User: The target is a leucine-rich repeat protein from Brachyspira.

Target sequence: MKLPNNLETIPDSMLESCGSINTITIPASVKKIENSVFFYCKNFENIRFLNGNLQSMTVGKDIFAGCPLKNVYIPKNSSASDEEWRNTLGIKSTVKIIRE

Starting antibody Fv, numbered sequentially along each chain: VH: EVQLVESGGGLVQPGRSLKLSCLASGSTSGINTMKWIRQAPGKGLEWVASISVSSGSTYYADTVKGRFTISRDNARNTLYLQMTSLRSEDTALYYCAALSLSSSGTIREFWGPGTVVTVSS VL: EIVLTQSPTTMAASPGEKVTLNCLASSSVYSVTWYQQKSGASPKLWIYGTSNLASGVPNRFSGSGSGTSYSLAISSMEAEDVATYYCLHKSVYGLYTFGAGTKLELK

The two are predicted to dock like this:
């Protein structure tokens, strides 16, 4: 799925229970991800963040609830630690954080 | 289970204002989004506005932007629609709806019976 | 802006017939939601995320589609299925668009 390059907010429940999405890229313009954006997206395995500045983003609760998330891709030069990303995104230790 | 009851509709002249209320009761903790949807007599459904419960972000249809304001009183579980500069095309039954997400992944949406707004000279 | 075009505008079906209602999006969308509204009643969420049946919806209903073309199907029409059905899309900007509806009648 490709989001618009100028999107600033990902609204809550945007893709609720969508079965067609495996991977999504979050544009660098995004400043806010509301609650439950990917609620029970049953094939959703991978998310890529183009903005490495974690502190510039507000991230809601339960955004990956019911998702089979495997990999989170972040910019190589992100100054935030893997733990900071993990805590902010609310993801389990089994989810890999991959710097690219 | 969530119950929604709208109030505040009525007959008003063009250019005037009304404020609609929607009281949510019951098991409201799972409510993610609240919306106003309207239906003109004999016509289809039209989304008017919505608000995110968690973030407070608001969204408006182009037809009402700048004239209507959606808001929510979290303590009272009440949704509002402040309508100004009313026009005859705003005449409709106004529904309140609430989208509820459960921890088990179940999605439910609750609707009230609606409140009638009539804008006529 | 996404426009949803529902067809047919009105449809009649005899008990036991298969029914298919169509929702065509003006450009590609990732999912469609369906509502059922009976005369004199508030709408009910019927199908969400294209193919997930809402609570209490009979298994004779199904939803499908991708890209621009989506449908709601009833495998065997029953009298209680008489209603107007609306499709809905939520954009990435948080804006909702309803189709104009299909009125399903008993033949």
């Amino acid at each position: 799925m490709k989001l618009p390059n100028n999107l600033e907010t990902i609204p809550d429940s945007m893709l609720e229970s969508c079965g067609s999405i495996n991977t999504i890229t979050i544009p660098a313009s995004v400043k806010k991800i509301e609650n439950s954006v990917f609620f029970y997206c049953k094939n959703f395995e991978n998310i890529r963040f183009l903005n490495g500045n974690l502190q510039s983003m507000t991230v809601g609760k339960d955004i990956f609830a019911g998702c089979p998330l495997k990999n989170v891709y972040i910019p190589k030069n992100s100054s935030a630690s893997d733990e900071e990303w993990r805590n902010t995104l609310g993801i389990k230790s089994t989810v890999k954080i991959i710097r690219e | 289970e969530v119950q929604l009851v709208e109030s505040g509709g009525g007959l008003v002249q063009p250019g005037r204002s009304l404020k609609l209320s929607c009281l949510a009761s019951g098991s409201t903790s799972g409510i993610n989004t609240m919306k106003w949807i309207r239906q003109a007599p004999g016509k289809g459904l039209e989304w008017v506005a919505s608000i995110s419960v968690s973030s407070g972000s608001t969204y408006y249809a182009d037809t009402v932007k700048g004239r209507f304001t959606i808001s929510r009183d979290n303590a009272r579980n009440t949704l509002y629609l402040q309508m100004t500069s009313l026009r005859s095309e705003d005449t409709a039954l106004y529904y309140c709806a609430a989208l509820s997400l459960s921890s088990s992944g179940t999605i439910r949406e609750f609707w009230g019976p609606g409140t009638v707004v009539t804008v006529s000279s | 802006e996404i426009v949803l075009t529902q067809s047919p505008t009105t449809m009649a079906a005899s008990p036991g017939e298969k029914v298919t209602l169509n929702c065509l999006a003006s450009s590609s969308v990732y999912s469609v939601t369906w509502y059922q509204q009976k005369s004199g009643a508030s709408p009910k969420l019927w199908i969400y995320g294209t193919s997930n049946l809402a609570s209490g919806v009979p298994n004779r209903f199904s939803g499908s589609g991708s890209g621009t073309s989506y449908s709601l199907a009833i495998s065997s029409m029953e009298a209680e299925d008489v209603a107007t059905y609306y499709c809905l899309h939520k954009s990435v900007y948080g804006l909702y668009t309803f189709g104009a509806g299909t009125k399903l009648e008993l033949k």

All structures and binding outcomes here are predicted, and none is measured.

True or false: heavy-chain S55->R / light-chain V92->I is predicted to outperform the starting design.

Expert: False, it is predicted to do far worse. Originally, heavy-chain S55 in CDR-H2 hydrogen-bonds to target E34, and light-chain V92 in CDR-L3 nestles against target L3, P4 and M14. The new design cannot be placed reliably on the target. Either larger side chain might crowd its site, but their effects cannot be separated.

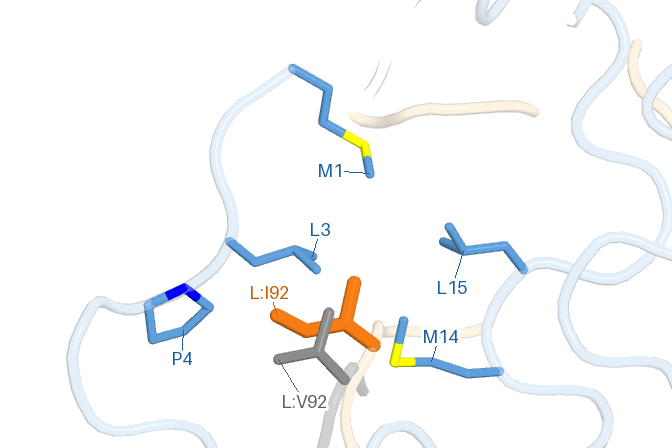
Light-chain V92->I near target L3, P4 and M14, with the old side chain gray, the new one orange and target residues blue. The close-ups each come from a single predicted structure, whose polar contacts are dashed; the discussion ignores those that don't recur across predictions.

User: Verdict on light-chain Y30->M?

Expert: Neutral in the prediction, so the starting design remains the incumbent. This CDR-L1 tyrosine rests against target M1 and I21, whereas methionine meets M14, S17 and I21. One sizeable hydrophobic side chain seems able to stand in for another.

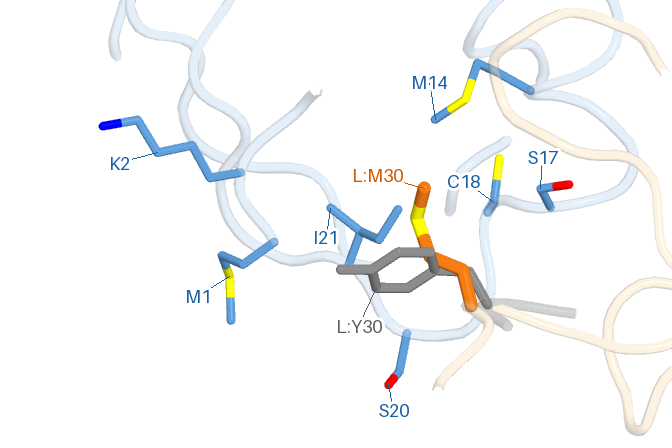
Light-chain Y30->M beside target M1, M14, S17 and I21.

User: If we make heavy-chain S57->Y, do we lose predicted affinity?

Expert: Yes, predicted affinity falls. This CDR-H2 serine hydrogen-bonds to target E34, and with tyrosine the binding arrangement becomes uncertain. Tyrosine also has a hydroxyl, but its ring may hold that group too far out to serve the same purpose.

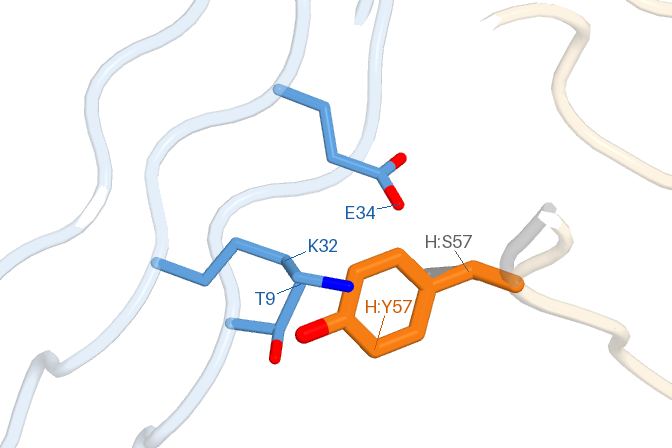
Heavy-chain S57->Y, overlaid on the earlier design's pose, near target T9, K32 and E34.

User: True or false: light-chain Y30->S would beat the incumbent in modelled binding.

Expert: False, it is expected to underperform. Serine gives up the ring's packing against target M1 and I21 and only grazes M1, S17 and G19. Since methionine is tolerated, the likely problem is lost hydrophobic bulk.

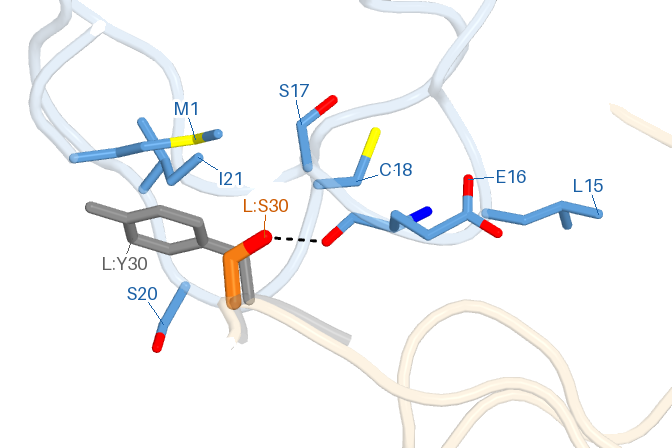
Light-chain Y30->S with target M1, S17 and I21.

User: Verdict on heavy-chain L99->M / light-chain G94->R?

Expert: Strongly detrimental, as computed. In the incumbent, heavy-chain L99 in CDR-H3 brushes target E16, and light-chain G94 in CDR-L3 brushes target P11. No dependable complex emerges for the new design. Arginine may not fit where glycine sits, though neither replacement is tested alone.

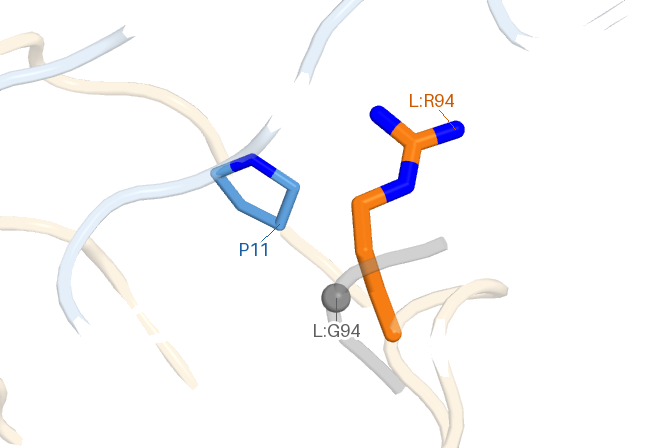
Light-chain G94->R next to target P11.

User: Does light-chain Y30->F cost us predicted affinity?

Expert: No, predicted affinity rises, and this design becomes the incumbent. Phenylalanine keeps target M1 and I21 and also reaches L3, M14 and S17. Without the hydroxyl, the ring probably settles more easily into this largely nonpolar patch. Elsewhere, heavy-chain N32 loosens its contact with target D12.

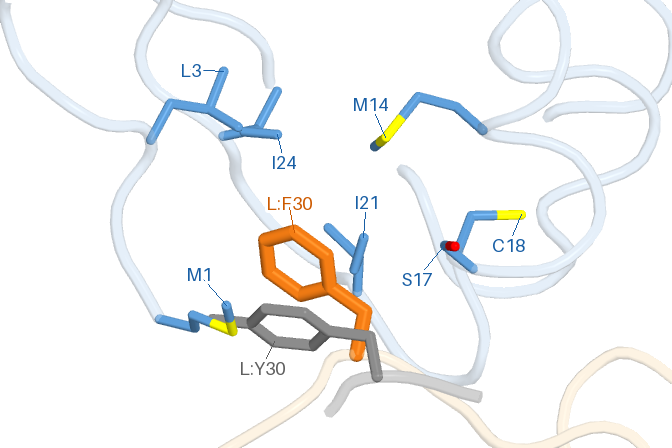
Light-chain Y30->F among target M1, L3, M14, S17 and I21.

User: True or false: heavy-chain S104->D is predicted to outperform the incumbent.

Expert: False, the two are predicted to tie, so the incumbent stays. The backbone hydrogen bond from this CDR-H3 position to target Y40 fades to a light touch, while heavy-chain N32 regains its packing with target D12. These shifts may offset each other.

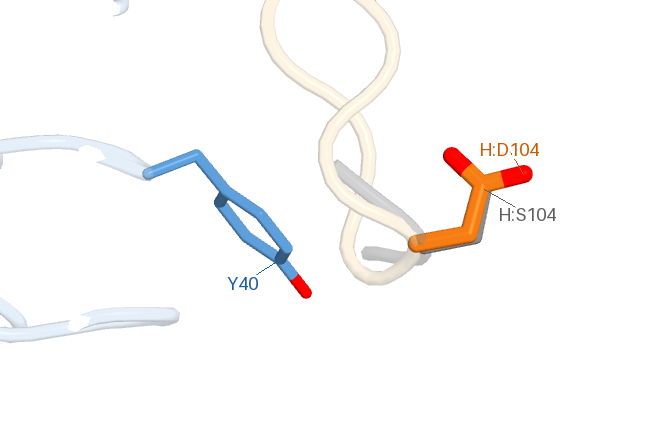
Heavy-chain S104->D beside target Y40.

User: Verdict on heavy-chain S100->Y / heavy-chain R108->S / light-chain F30->Y?

Expert: Neutral by prediction, and none is kept. Neither CDR-H3 position engages the target consistently, before or after. Light-chain Y30 trades phenylalanine's broad packing for contact with target M1 and a hydrogen bond to the K2 backbone. Possibly compensating, heavy-chain T33 gains a hydrogen bond to target D12, and heavy-chain S54 meets target N35.

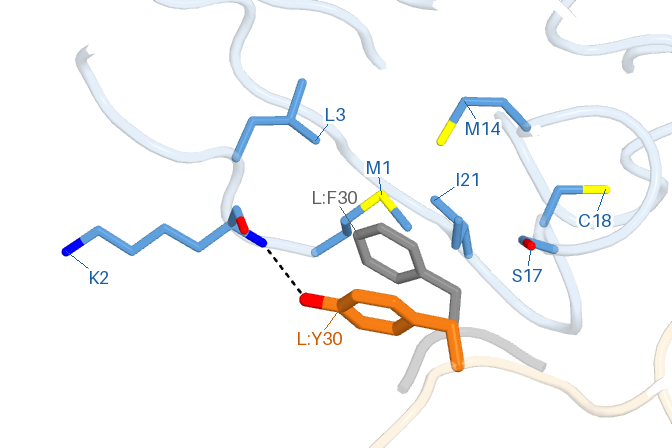
Light-chain F30->Y near target M1, K2, L3 and M14.

User: If we make heavy-chain N32->E, does computed affinity drop?

Expert: Yes, computed affinity falls. This CDR-H1 asparagine only skims target D12, but glutamate presses against it. The neighbouring negative charges probably repel, outweighing the closer contact.

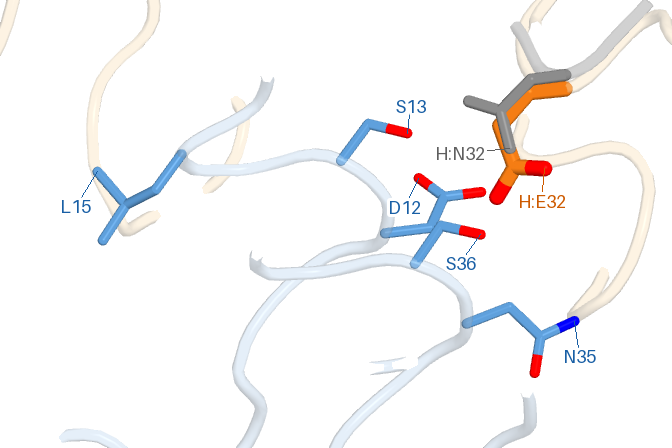
Heavy-chain N32->E with target D12, S13 and N35.

User: True or false: heavy-chain Y59->G / light-chain F30->Y / light-chain T33->I would improve modelled binding.

Expert: False, modelled binding is far worse, with no trustworthy placement on the target. In the incumbent, heavy-chain Y59 in CDR-H2 lies against target P11, light-chain F30 covers the nonpolar patch, and light-chain T33 grazes target E16. Removing the ring from the proline is a plausible cause, but this design does not isolate it.

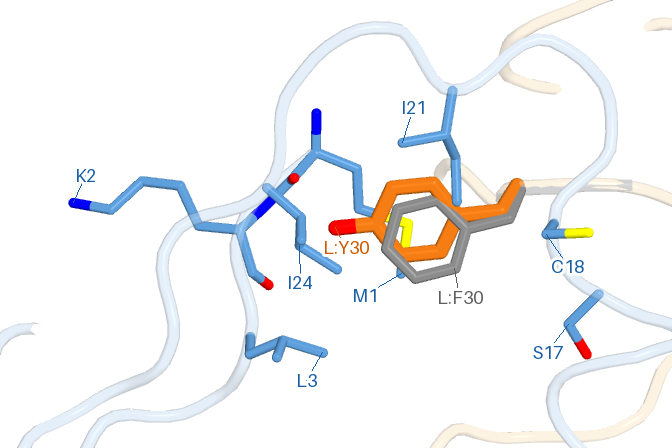
Light-chain F30->Y, overlaid on the earlier design's pose, near target M1, L3 and I21.

User: Verdict on light-chain G49->L?

Expert: Detrimental in the prediction. This CDR-L2 glycine lightly touches target E16 and G19, while leucine leans on S17. The contacts do not clearly explain the loss, although a bulky hydrophobe may suit this polar spot poorly.

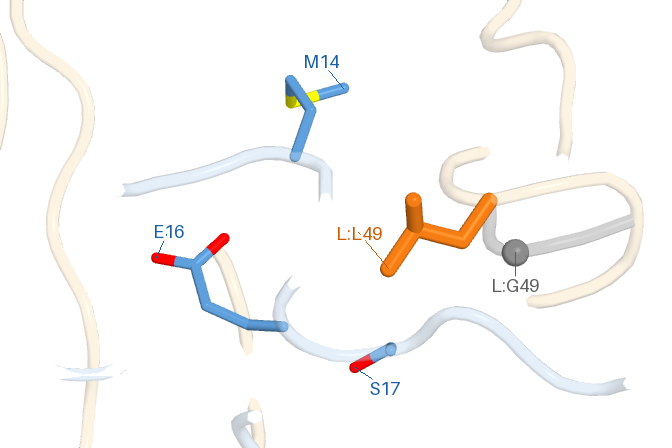
Light-chain G49->L beside target M14, E16 and S17.

User: With heavy-chain L99->R / heavy-chain I107->L / light-chain F30->Y, do we lose predicted affinity?

Expert: No, we are predicted to gain it, and all three enter the incumbent. Heavy-chain R99 forms a salt bridge with target E16, which leucine hardly reaches. Heavy-chain 107, also in CDR-H3, shifts from skimming target L15 to resting against E16. Light-chain Y30 contacts target M1, L3 and L15, giving up M14, S17 and I21, and light-chain V92 loses target L3. Pairing the charge of E16 is an attractive explanation, but the credit belongs to the combination.

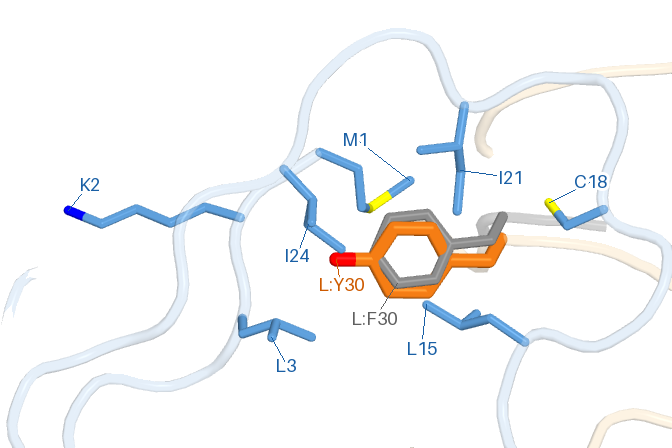
Light-chain F30->Y among target M1, L3, L15 and I21.

User: True or false: heavy-chain S104->D is predicted to outperform this incumbent.

Expert: True, it is predicted to bind better and is carried forward. Serine and aspartate both merely brush target Y40, so local contacts do not explain the gain. Farther away, light-chain V92 exchanges target M14 for L3 and L15, and light-chain Y96 picks up M14. Given the earlier tie, this replacement's value appears to depend on the surrounding sequence.

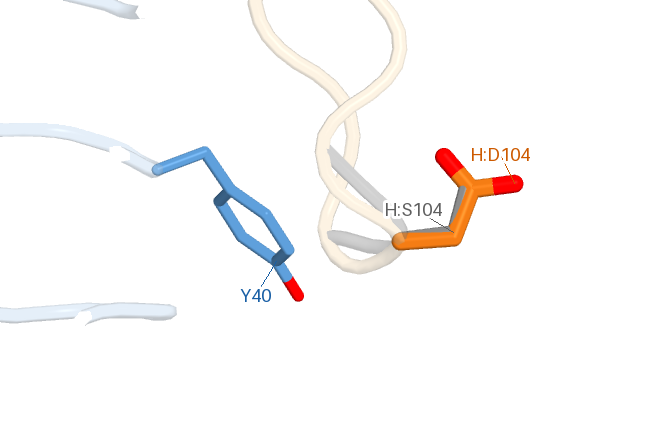
Heavy-chain S104->D next to target Y40.

User: Verdict on heavy-chain Y59->V?

Expert: Severely detrimental, as modelled. Tyrosine covers target P11, whereas valine makes no lasting contact. Light-chain S28 also loses target M1, and light-chain Y30 loses target L3 and I24. Aromatic rings stack well against proline, and this pairing may steady the whole interface, consistent with the design carrying glycine here.

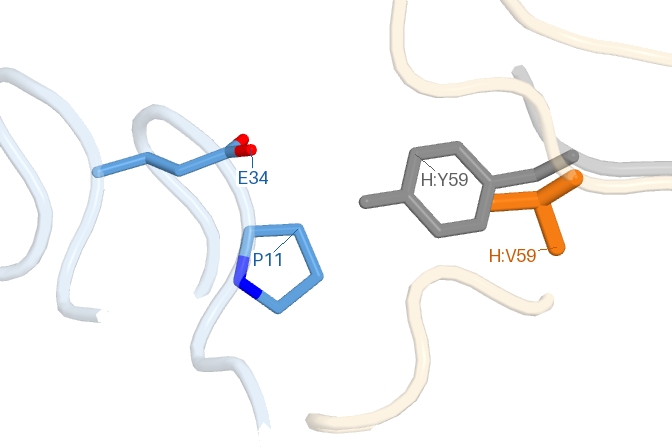
Heavy-chain Y59->V near target P11 and E34.

User: If we make heavy-chain G30->S / heavy-chain N32->E / light-chain S31->A, does expected affinity suffer?

Expert: Yes, expected affinity falls sharply. Heavy-chain N32 now hydrogen-bonds to target D12 and S13. Glutamate keeps the S13 bond but brings its charge close to both D12 and E16, and heavy-chain S54 loses its bond to D12. Heavy-chain 30 stays off the interface, while light-chain 31 loses a faint contact with target C18. New bonds elsewhere, including heavy-chain Y59 to target E34, do not rescue the design. Repulsion probably contributes, since this glutamate is also unfavorable alone.

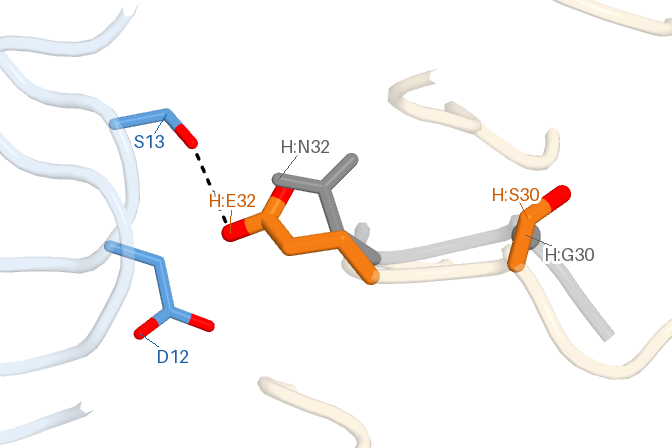
Heavy-chain N32->E / G30->S with target D12 and S13.

User: True or false: heavy-chain T33->Y / T106->I would beat the incumbent in computed binding.

Expert: True, computed binding improves, and both are kept. Heavy-chain T33 in CDR-H1 has no stable contact in the outgoing incumbent, but tyrosine lies against target D12 and hydrogen-bonds to its backbone. Position 106 in CDR-H3 makes no consistent contact either way. The gain comes despite lost hydrogen bonds from heavy-chain S52 to target D12 and heavy-chain S54 to target N35. Tyrosine's reach may help, though its effect is not isolated.

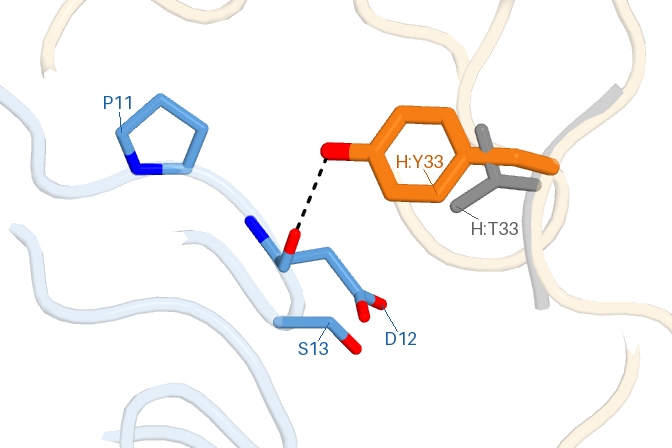
Heavy-chain T33->Y beside target P11, D12 and S13.

User: Verdict on heavy-chain N32->L / light-chain K90->Q?

Expert: Highly detrimental by prediction. Leucine's side chain cannot make asparagine's hydrogen bonds to target D12 and S13, and meets S36 instead. Light-chain K90 in CDR-L3 bonds to the target S13 backbone and lies along M14, whereas glutamine only grazes them. Heavy-chain Y33 and S54 also lose their bonds to D12, suggesting that the pair unravels a shared polar network.

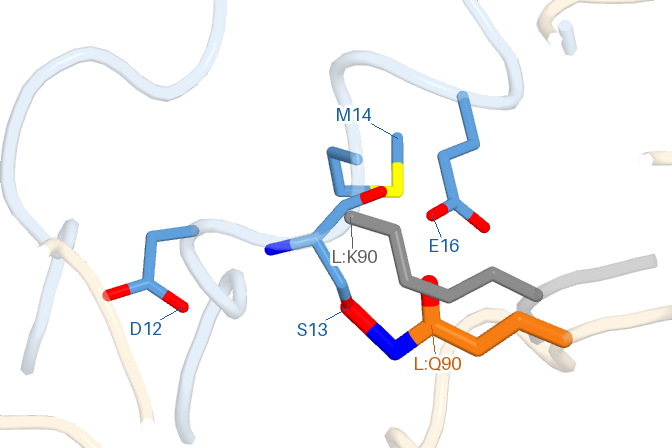
Light-chain K90->Q near target D12, S13, M14 and E16.

User: Which design is best overall?

Expert: The incumbent carrying heavy-chain T33->Y / L99->R / S104->D / T106->I / I107->L, with the light chain back at its starting sequence. It is predicted to bind far better than the start, with a confidently modelled interface.

Final design: VH: EVQLVESGGGLVQPGRSLKLSCLASGSTSGINYMKWIRQAPGKGLEWVASISVSSGSTYYADTVKGRFTISRDNARNTLYLQMTSLRSEDTALYYCAARSLSSDGILREFWGPGTVVTVSS VL: EIVLTQSPTTMAASPGEKVTLNCLASSSVYSVTWYQQKSGASPKLWIYGTSNLASGVPNRFSGSGSGTSYSLAISSMEAEDVATYYCLHKSVYGLYTFGAGTKLELK

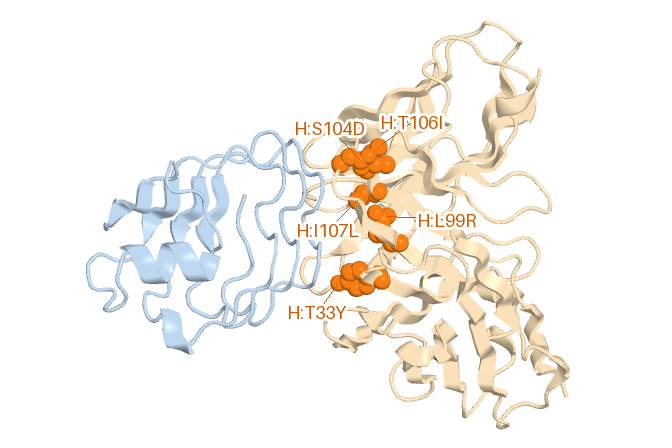
The whole final complex, with the target pale blue, the binder pale orange and side chains that differ from the start as orange spheres.

User: What does this target want from a binder?

Expert: Around the target's acidic residues, the predictions favor hydrogen-bond donors and complementary charge: heavy-chain N32, Y33 and S54 at D12, heavy-chain S55 at E34, and heavy-chain R99 at E16 with L107 alongside. Light-chain K90 holds the nearby target S13 backbone.

On nonpolar surfaces they favor rings and hydrophobic bulk: heavy-chain Y59 on target P11, heavy-chain L101 on target F39, and light-chain V92 and Y93 around target P4 and L7. Light-chain 30 needs a sizeable side chain against target M1 and I21. Phenylalanine wins the direct comparison, although the final design uses tyrosine.

The predictions argue against an acid at heavy-chain 32, shrinking heavy-chain 59 or light-chain 30 to a small residue, and adding bulk at heavy-chain 57 or light-chain 49.